Scientist: Our target is a FeoA family protein from the bacterium Parvularcula, perhaps just one domain of it. Proteins of this family are small and are generally linked to ferrous iron uptake. The binder is a nanobody, and both chains are numbered straight through from their first residue.

Target sequence: MTPLHQLRRGETGRIATINEDDDALIADLADAGFHVGEVIELLERGAIGGTPLAVRVGRAIVAVRRREATAIMVERT

Starting nanobody: QVQLVQSGGGLVQAGGSLRLSCAASVRITNNTALGWYRQAPGKQRELVADIFGASRTNYADSGKGRFTISRDNAKNTVYLQMNRLKPEDTAVYYCHALYLTDGFFEAWGQGTQVTVSS

Here is the predicted structure of the unmutated complex.
Amino acid sequence: MTPLHQLRRGETGRIATINEDDDALIADLADAGFHVGEVIELLERGAIGGTPLAVRVGRAIVAVRRREATAIMVERT
Amino acid sequence: QVQLVQSGGGLVQAGGSLRLSCAASVRITNNTALGWYRQAPGKQRELVADIFGASRTNYADSGKGRFTISRDNAKNTVYLQMNRLKPEDTAVYYCHALYLTDGFFEAWGQGTQVTVSS
Repeated sequence: MTPLHQLRRGETGRIATINEDDDALIADLADAGFHVGEVIELLERGAIGGTPLAVRVGRAIVAVRRREATAIMVERT
Repeated sequence: QVQLVQSGGGLVQAGGSLRLSCAASVRITNNTALGWYRQAPGKQRELVADIFGASRTNYADSGKGRFTISRDNAKNTVYLQMNRLKPEDTAVYYCHALYLTDGFFEAWGQGTQVTVSS
């Protein structure tokens, strides 16, 4: 189990947990399709500090910040 | 190609306010992640504020409580309102966009100088 931000471009993982306490952020991530059991793919990293990340979750492409990418724990698939 | 054209910088006395604007040549939507970064001489470019989705905002500690990012999708524009400016806010400010529809495209503005004098 590894934080999302540690995936390499093109790698996929299944969301195992989301370690976040901010209800607004949790709701926003859920609305974007981030649920336990979903498969995500790291698509790109931003030029500054490797953030934001662009990820595919389901049929959506979503930008995530480093805090979010650290909180989303995945099992590599 | 996406162009981001910045305006609104300049010289201001400490305690003053500035509003930075950044207009995009390609329609922005809530799927366009937008942000402002800054770079002071001899330092690395750092995040100031970003807005993902309609209203998911985040601020660096250096500007929290003083800076507000907002977006106007109808005008293809992102703003940074900067209040109670300090000399340490002096930097070149860059807007940033990440377009997430039909692939990814990352674009940066040309930079605008903000100088805060004491």

Where on the target does it sit?

Colleague: On a mostly apolar face with charge at its edges. The target's L43, E44, A54, I61, V62, A63 and V64 lie on strands, while G46, A47, I48, P52 and R65 are in loops. D28 and E68, both acidic, sit on helices near R65. The nanobody's CDR2 works around R65, and its CDR3 covers the strands and the loops at G46 and P52. Its framework residues Y37, R45 and W108 rest on the target's I48. Bear in mind that the structures and the binding effects we discuss are all computed predictions; none has been measured.

Scientist: Start with CDR3. The binder's E106 packs against the target's G46, and its side chain hydrogen bonds to the backbone of A47. What's the predicted verdict on E106A?

Colleague: Unfavourable, with weaker predicted binding. The model gives no reliable placement for A106, so its contacts can't be read. Alanine has no polar group to replace the glutamate's hydrogen bond, which probably explains the loss. The starting design stays the best design so far.

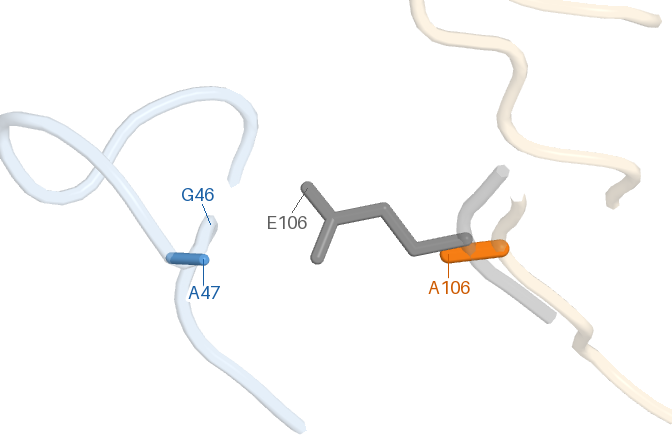
E106A in close-up, with the old side chain gray, the new one orange and the target's G46 and A47 blue. In every panel, a dashed line is a polar contact in that particular model; the text follows the consensus of the predictions, so the two can differ.

Scientist: Same position, but a bulky apolar side chain: E106I. Which better describes the predicted variant, a stronger binder than the best design so far or a weaker one?

Colleague: A weaker one, by a large predicted margin. Again the new residue's position is too uncertain to read. Isoleucine, like alanine, can't make the hydrogen bond to A47, and it also puts a larger greasy group beside a polar backbone. That likely makes it a poor substitute. The mutation is dropped.

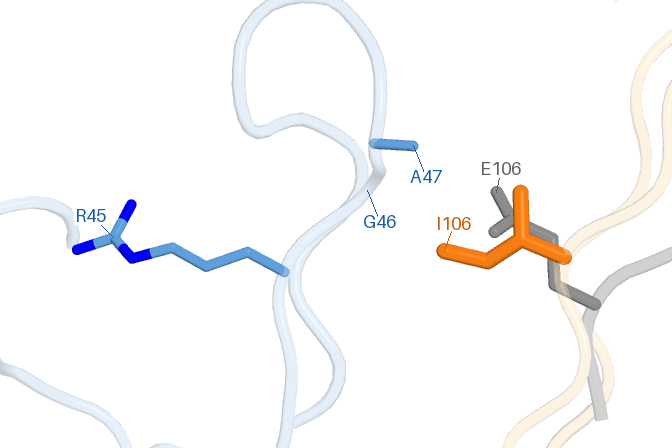
E106I in close-up, with the target's R45, G46 and A47.

Scientist: Now L100, also in CDR3, which lies against the target's I61, V62 and A63. What is the net predicted effect of L100R?

Colleague: A large net loss in predicted binding. No dependable contacts can be assigned to R100. The likely problem is a positive charge placed where the target offers apolar side chains. The best design so far keeps L100.

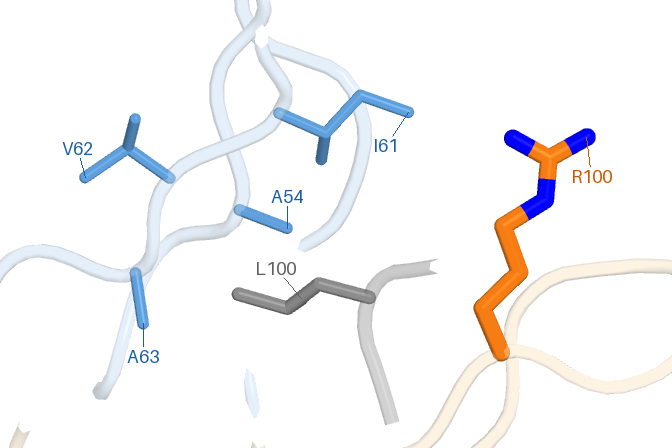
L100R laid onto the earlier design's pose, with the target's A54, I61, V62 and A63.

Scientist: What if the side chain is removed instead? L100G takes away everything that reaches I61, V62 and A63. Does the variant lose predicted affinity for the target?

Colleague: Yes, predicted affinity is lost, plainly though less drastically than with arginine. G100 isn't placed with confidence either. Glycine has no side chain to cover the apolar patch, so lost hydrophobic contact is the probable cause. L100 stays.

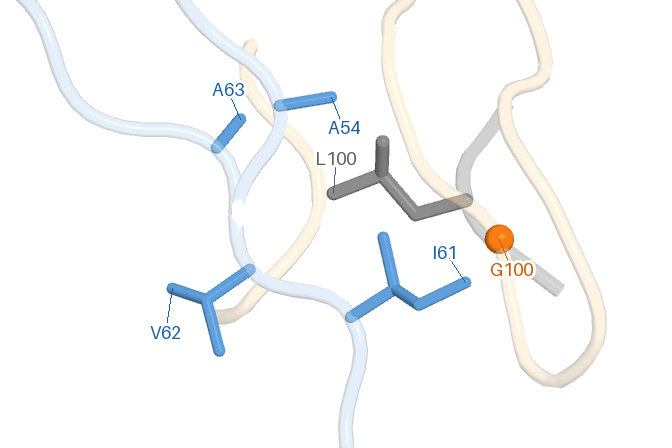
L100G in close-up, with the target's A54, I61, V62 and A63.

Scientist: Over to CDR2, where the binder's N58 packs against the target's R65. Is the N58Y variant predicted to bind more strongly?

Colleague: No, it appears comparable. Y58 still packs against R65. Elsewhere, the binder's L98 picks up contact with the target's P52, while the binder's Y37 and R45 let go of I48. Those shifts may offset one another, and R65 seems to accept either side chain. With no predicted gain, N58 is kept.

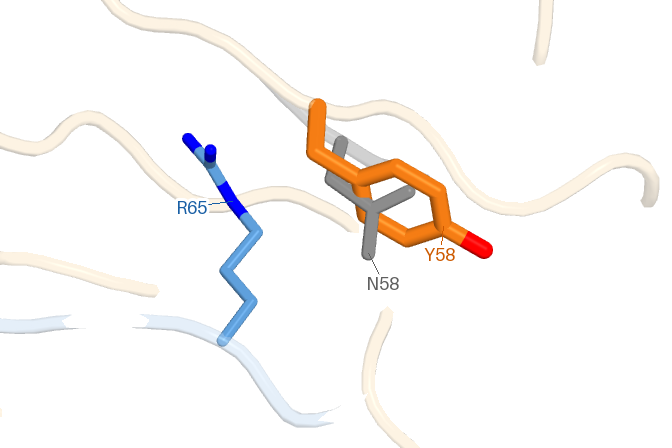
N58Y in close-up, with the target's R65.

Scientist: Back in CDR3, F104 sits against the target's L43, E44, A54 and I61. What's the predicted verdict on F104I?

Colleague: Favourable: predicted binding improves. I104 keeps L43, E44 and A54 but gives up I61, and the binder's L98 now meets the target's P52. A compact aliphatic side chain may simply suit this apolar spot better than a broad aromatic ring. F104I is carried forward, so the best design so far now has I104.

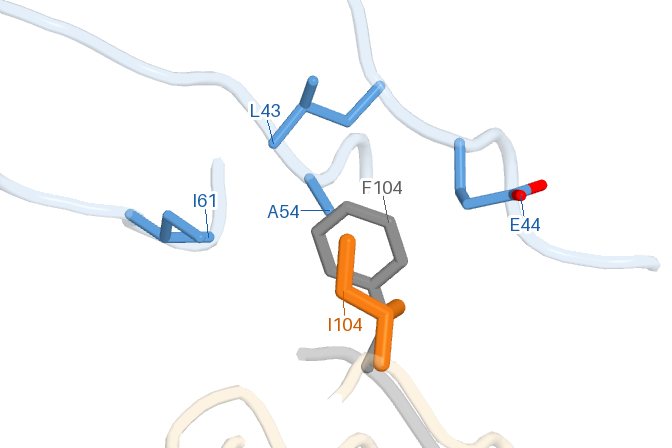
F104I in close-up, with the target's L43, E44, A54 and I61.

Scientist: Next is R56 in CDR2. It packs against the target's D28, its own backbone hydrogen bonds to R65, and its positive charge lies close to that of R65. Which better describes the R56L variant, a stronger predicted binder or a weaker one?

Colleague: A much weaker one, according to the prediction. L56 has no trustworthy position. In the starting design R56 also forms salt bridges with the target's D28 and E68, and leucine has no charge to offer those acids. That probably outweighs any relief from removing the like charge near R65. R56 stays.

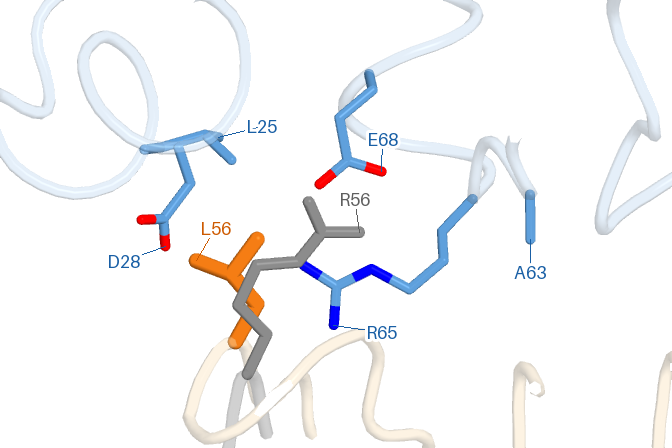
R56L in close-up, with the target's L25, D28, A63, R65 and E68.

Scientist: Return to E106, with its packing against G46 and its side-chain hydrogen bond to the backbone of A47. What is the net predicted effect of E106D, which keeps the acid but shortens it?

Colleague: No net effect is predicted. Yet D106 holds no lasting contact with the target, so the contacts don't explain why it does as well as glutamate. Retained negative charge is one possible reason, since the two uncharged replacements both fare worse. The best design so far keeps E106.

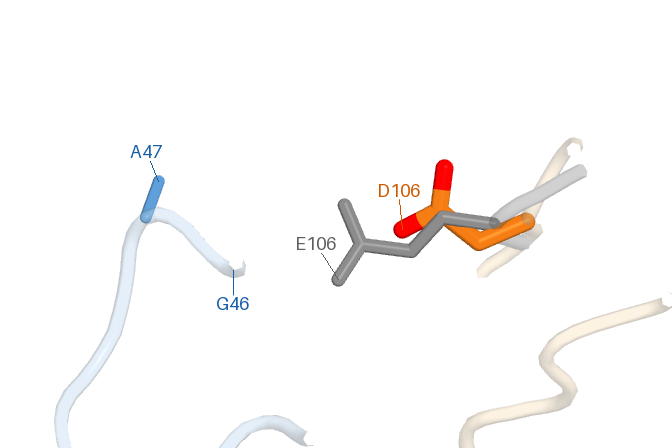
E106D in close-up, with the target's G46 and A47.

Scientist: And I104, now against L43, E44 and A54? Does the I104Y variant lose predicted affinity?

Colleague: Yes, predicted affinity is lost. Y104 holds on to E44 alone. The binder's D50 also loses its packing against the target's R65, and L98 its contact with P52. Tyrosine is larger and more polar than isoleucine, so it probably fits this apolar spot less well. I104 remains.

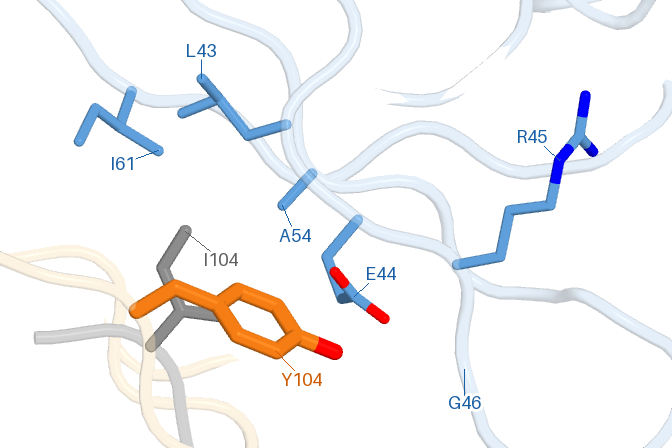
I104Y in close-up, with the target's L43, E44, R45, G46, A54 and I61.

Scientist: L98 is in CDR3 too, resting on the target's P52. Is the L98I variant predicted to bind more strongly?

Colleague: No, it appears to bind more weakly. I98 still rests on P52, and I104 gains I61, but the neighbours suffer: the binder's H96 comes away from P52, and E106 loses both G46 and its hydrogen bond to A47. Isoleucine is as greasy as leucine, so its different shape, branched close to the backbone, is the likelier culprit. L98 is retained.

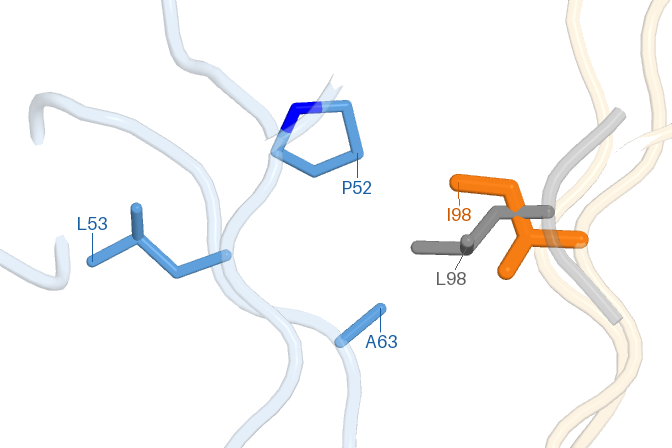
L98I in close-up, with the target's P52, L53 and A63.

Scientist: F52, in CDR2, covers the target's P52, A63, V64 and R65. What's the predicted verdict on F52R?

Colleague: Strongly unfavourable, with much weaker predicted binding. The model can't settle on a position for R52. Arginine gives up an aromatic, apolar surface and brings positive charge towards the target's own R65, and either could hurt. F52 stays.

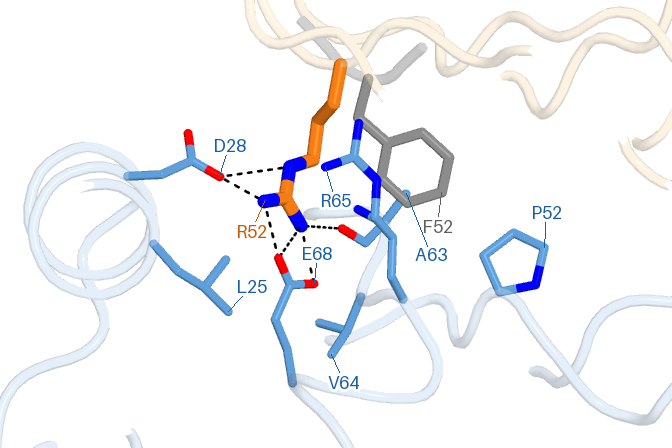
F52R in close-up, with the target's L25, D28, P52, A63, V64, R65 and E68.

Scientist: Position 98 again, where L98 meets the target's P52. Which better describes the L98M variant, a stronger predicted binder than the best design so far or a weaker one?

Colleague: A stronger one, by prediction. M98 keeps the contact with P52, while the binder's Y37 drops its contact with I48. Nothing in those contacts accounts for the gain. Methionine is apolar like leucine but longer and more flexible, which may help it settle here. L98M is carried forward, joining F104I in the best design so far.

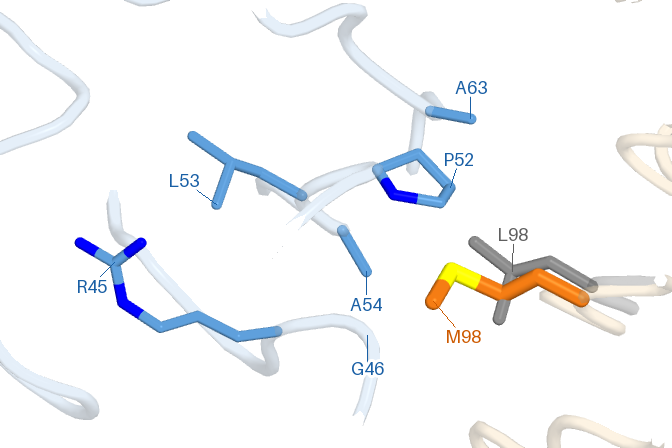
L98M in close-up, with the target's R45, G46, P52, L53, A54 and A63.

Scientist: With M98 in place, I104 still packs against L43, E44 and A54. What is the net predicted effect of I104L?

Colleague: A net loss in predicted binding. L104 keeps L43 and A54 but loses E44, even though the side chain of the binder's R56 gains a hydrogen bond to the backbone of the target's A63. Leucine matches isoleucine in size and greasiness, so the position is probably sensitive to side-chain shape as well. I104 is kept.

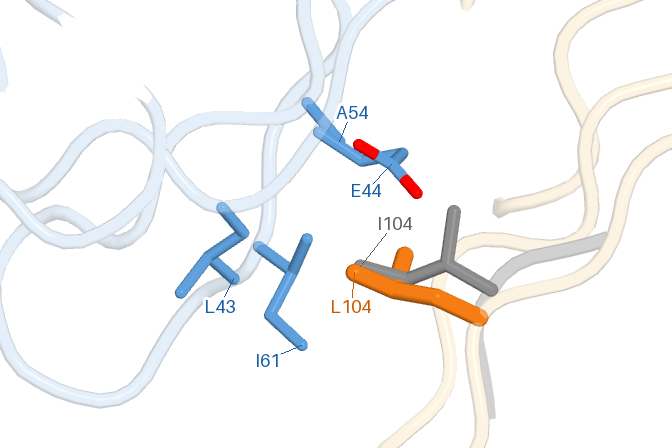
I104L in close-up, with the target's L43, E44, A54 and I61.

Scientist: We haven't touched CDR1 yet. N31 makes only marginal contact with the target's I61. Does the N31Y variant lose predicted affinity?

Colleague: Yes, a lot of it, on the prediction. Y31 makes no stable contact with the target. The contacts don't explain so large a drop, because N31 was contributing so little directly. The safest reading is that this position doesn't welcome tyrosine, for reasons we can't see. N31 stays.

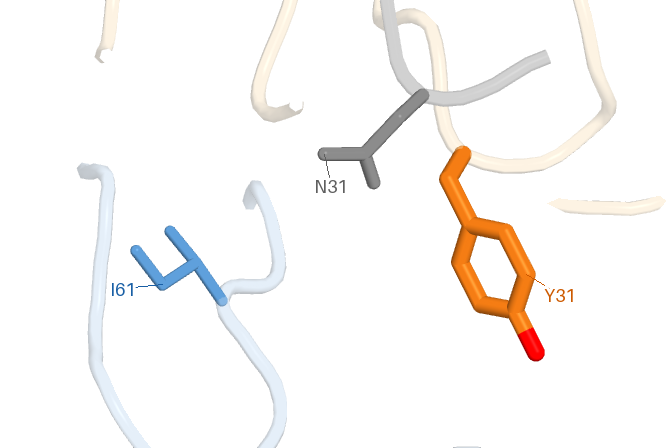
N31Y in close-up, with the target's I61.

Scientist: D50 in CDR2 packs against the target's R65 and forms a salt bridge with it. Is the D50N variant predicted to bind more strongly?

Colleague: No, it appears to bind far more weakly. N50 can't be placed with any certainty. Asparagine is close to aspartate in size but carries no charge, so losing the salt bridge to R65 is the natural suspect. D50 remains.

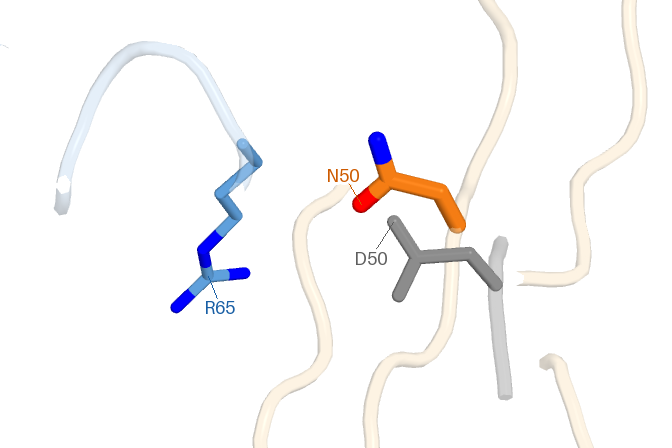
D50N in close-up, with the target's R65.

Scientist: If acid suits R65, consider F52E. F52 covers P52, A63, V64 and R65 on the target. What's the predicted verdict?

Colleague: Unfavourable, and severely so: predicted binding is much weaker. E52 does form a salt bridge with R65 and packs against it, but the contacts with P52, A63 and V64 are gone. The binder's R56 also loses its backbone hydrogen bond to R65, and N58 its packing there. One new ionic contact probably can't replace the lost apolar cover. F52 stays.

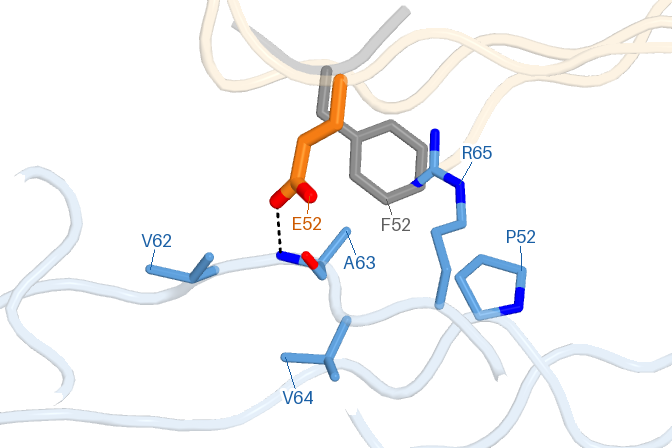
F52E in close-up, with the target's P52, V62, A63, V64 and R65.

Scientist: Then D50 once more, with its salt bridge to R65. Which better describes D50I, a stronger predicted binder or a weaker one?

Colleague: A weaker one, again by a large predicted margin. I50's position is unclear. Isoleucine, like asparagine, has no negative charge to pair with R65, and the same inference covers both variants. D50 is kept.

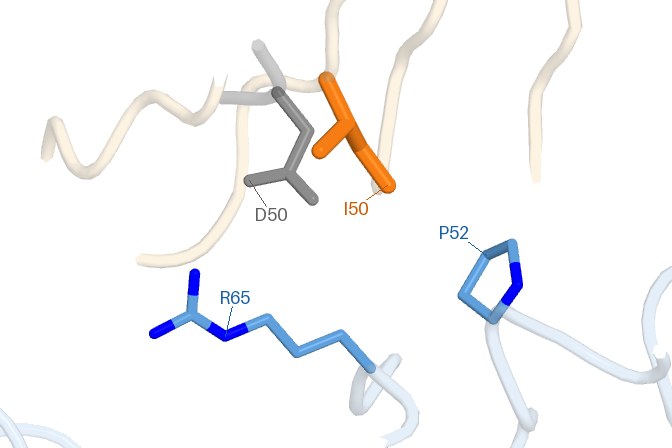
D50I in close-up, with the target's P52 and R65.

Scientist: And I104F? It puts the original aromatic back against L43, E44 and A54, this time alongside M98. What is the net predicted effect?

Colleague: A net loss in predicted binding. F104 keeps E44 and A54 but not L43. That agrees with the earlier gain from F104I, and the likely reason is the same: the ring is a poorer fit than the compact aliphatic chain. I104 holds its place.

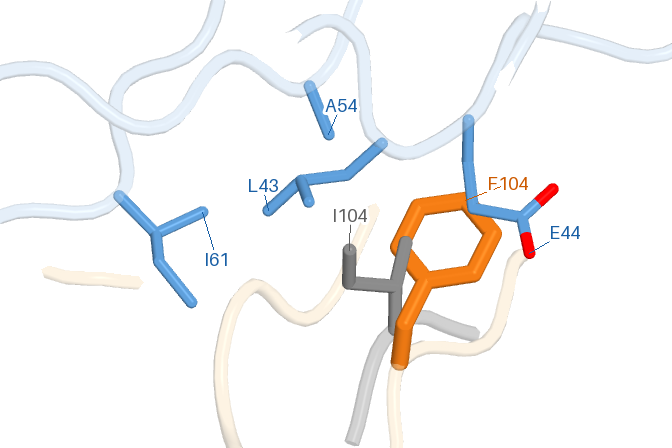
I104F in close-up, with the target's L43, E44, A54 and I61.

Scientist: T57, in CDR2, only grazes the target's R65. Does the T57Y variant lose predicted affinity?

Colleague: No, it gains predicted affinity. Y57 still only grazes R65, while the side chain of the neighbouring R56 gains a hydrogen bond to the backbone of A63. That bond may help, but it also appeared with I104L, which did worse, so it can't be the whole story. T57Y is carried forward.

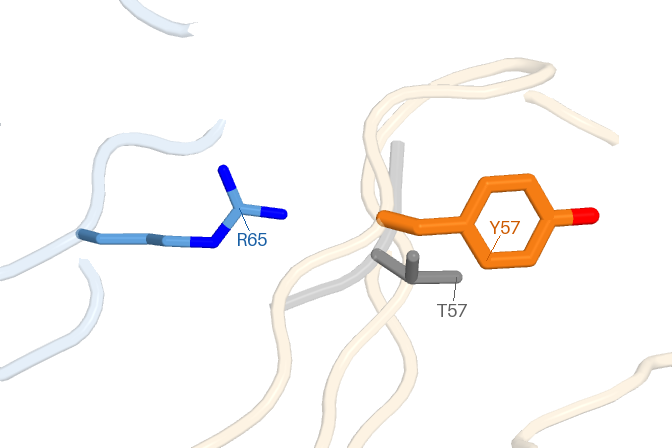
T57Y in close-up, with the target's R65.

Scientist: Where does that leave the best design overall?

Colleague: With the variant carrying F104I, L98M and T57Y together, which is predicted to bind far better than the starting nanobody.

Final nanobody: QVQLVQSGGGLVQAGGSLRLSCAASVRITNNTALGWYRQAPGKQRELVADIFGASRYNYADSGKGRFTISRDNAKNTVYLQMNRLKPEDTAVYYCHAMYLTDGIFEAWGQGTQVTVSS

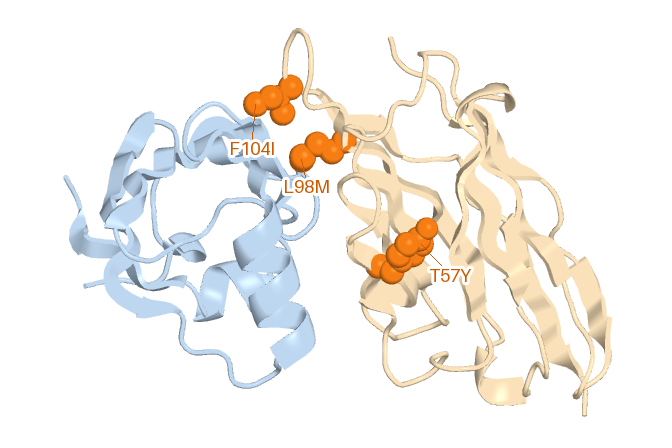
The whole final complex, with the target pale blue, the binder pale orange and the side chains that differ from the start shown as orange spheres.

Scientist: So what does this target want from a binder?

Colleague: The predictions favor a charged CDR2 around R65 and a well-shaped apolar CDR3 over the strands. At position 50, keep aspartate to pair with R65; both uncharged replacements cost a great deal. At 56, keep arginine, close to the acidic D28 and E68; leucine is heavily penalised. At 52, keep phenylalanine over P52, A63 and V64, because neither charge is tolerated, even when glutamate pairs with R65.

In CDR3, position 100 needs an apolar side chain such as leucine against I61, V62 and A63, not a charge or a bare glycine. Position 104 prefers isoleucine beside L43, E44 and A54; leucine, phenylalanine and tyrosine all do worse, so greasiness alone isn't enough. Position 98 favors methionine over leucine, and leucine over isoleucine, against P52. Position 106 wants an acid: glutamate and aspartate come out level, while alanine and isoleucine lose ground.

Some lessons are looser. Tyrosine helps at 57, though its own contact is slight, and makes no real difference at 58. At 31 it is best avoided, for reasons the contacts don't reveal. H96 and W108 also touch the target, at P52 and I48, but neither was varied, so their importance remains open.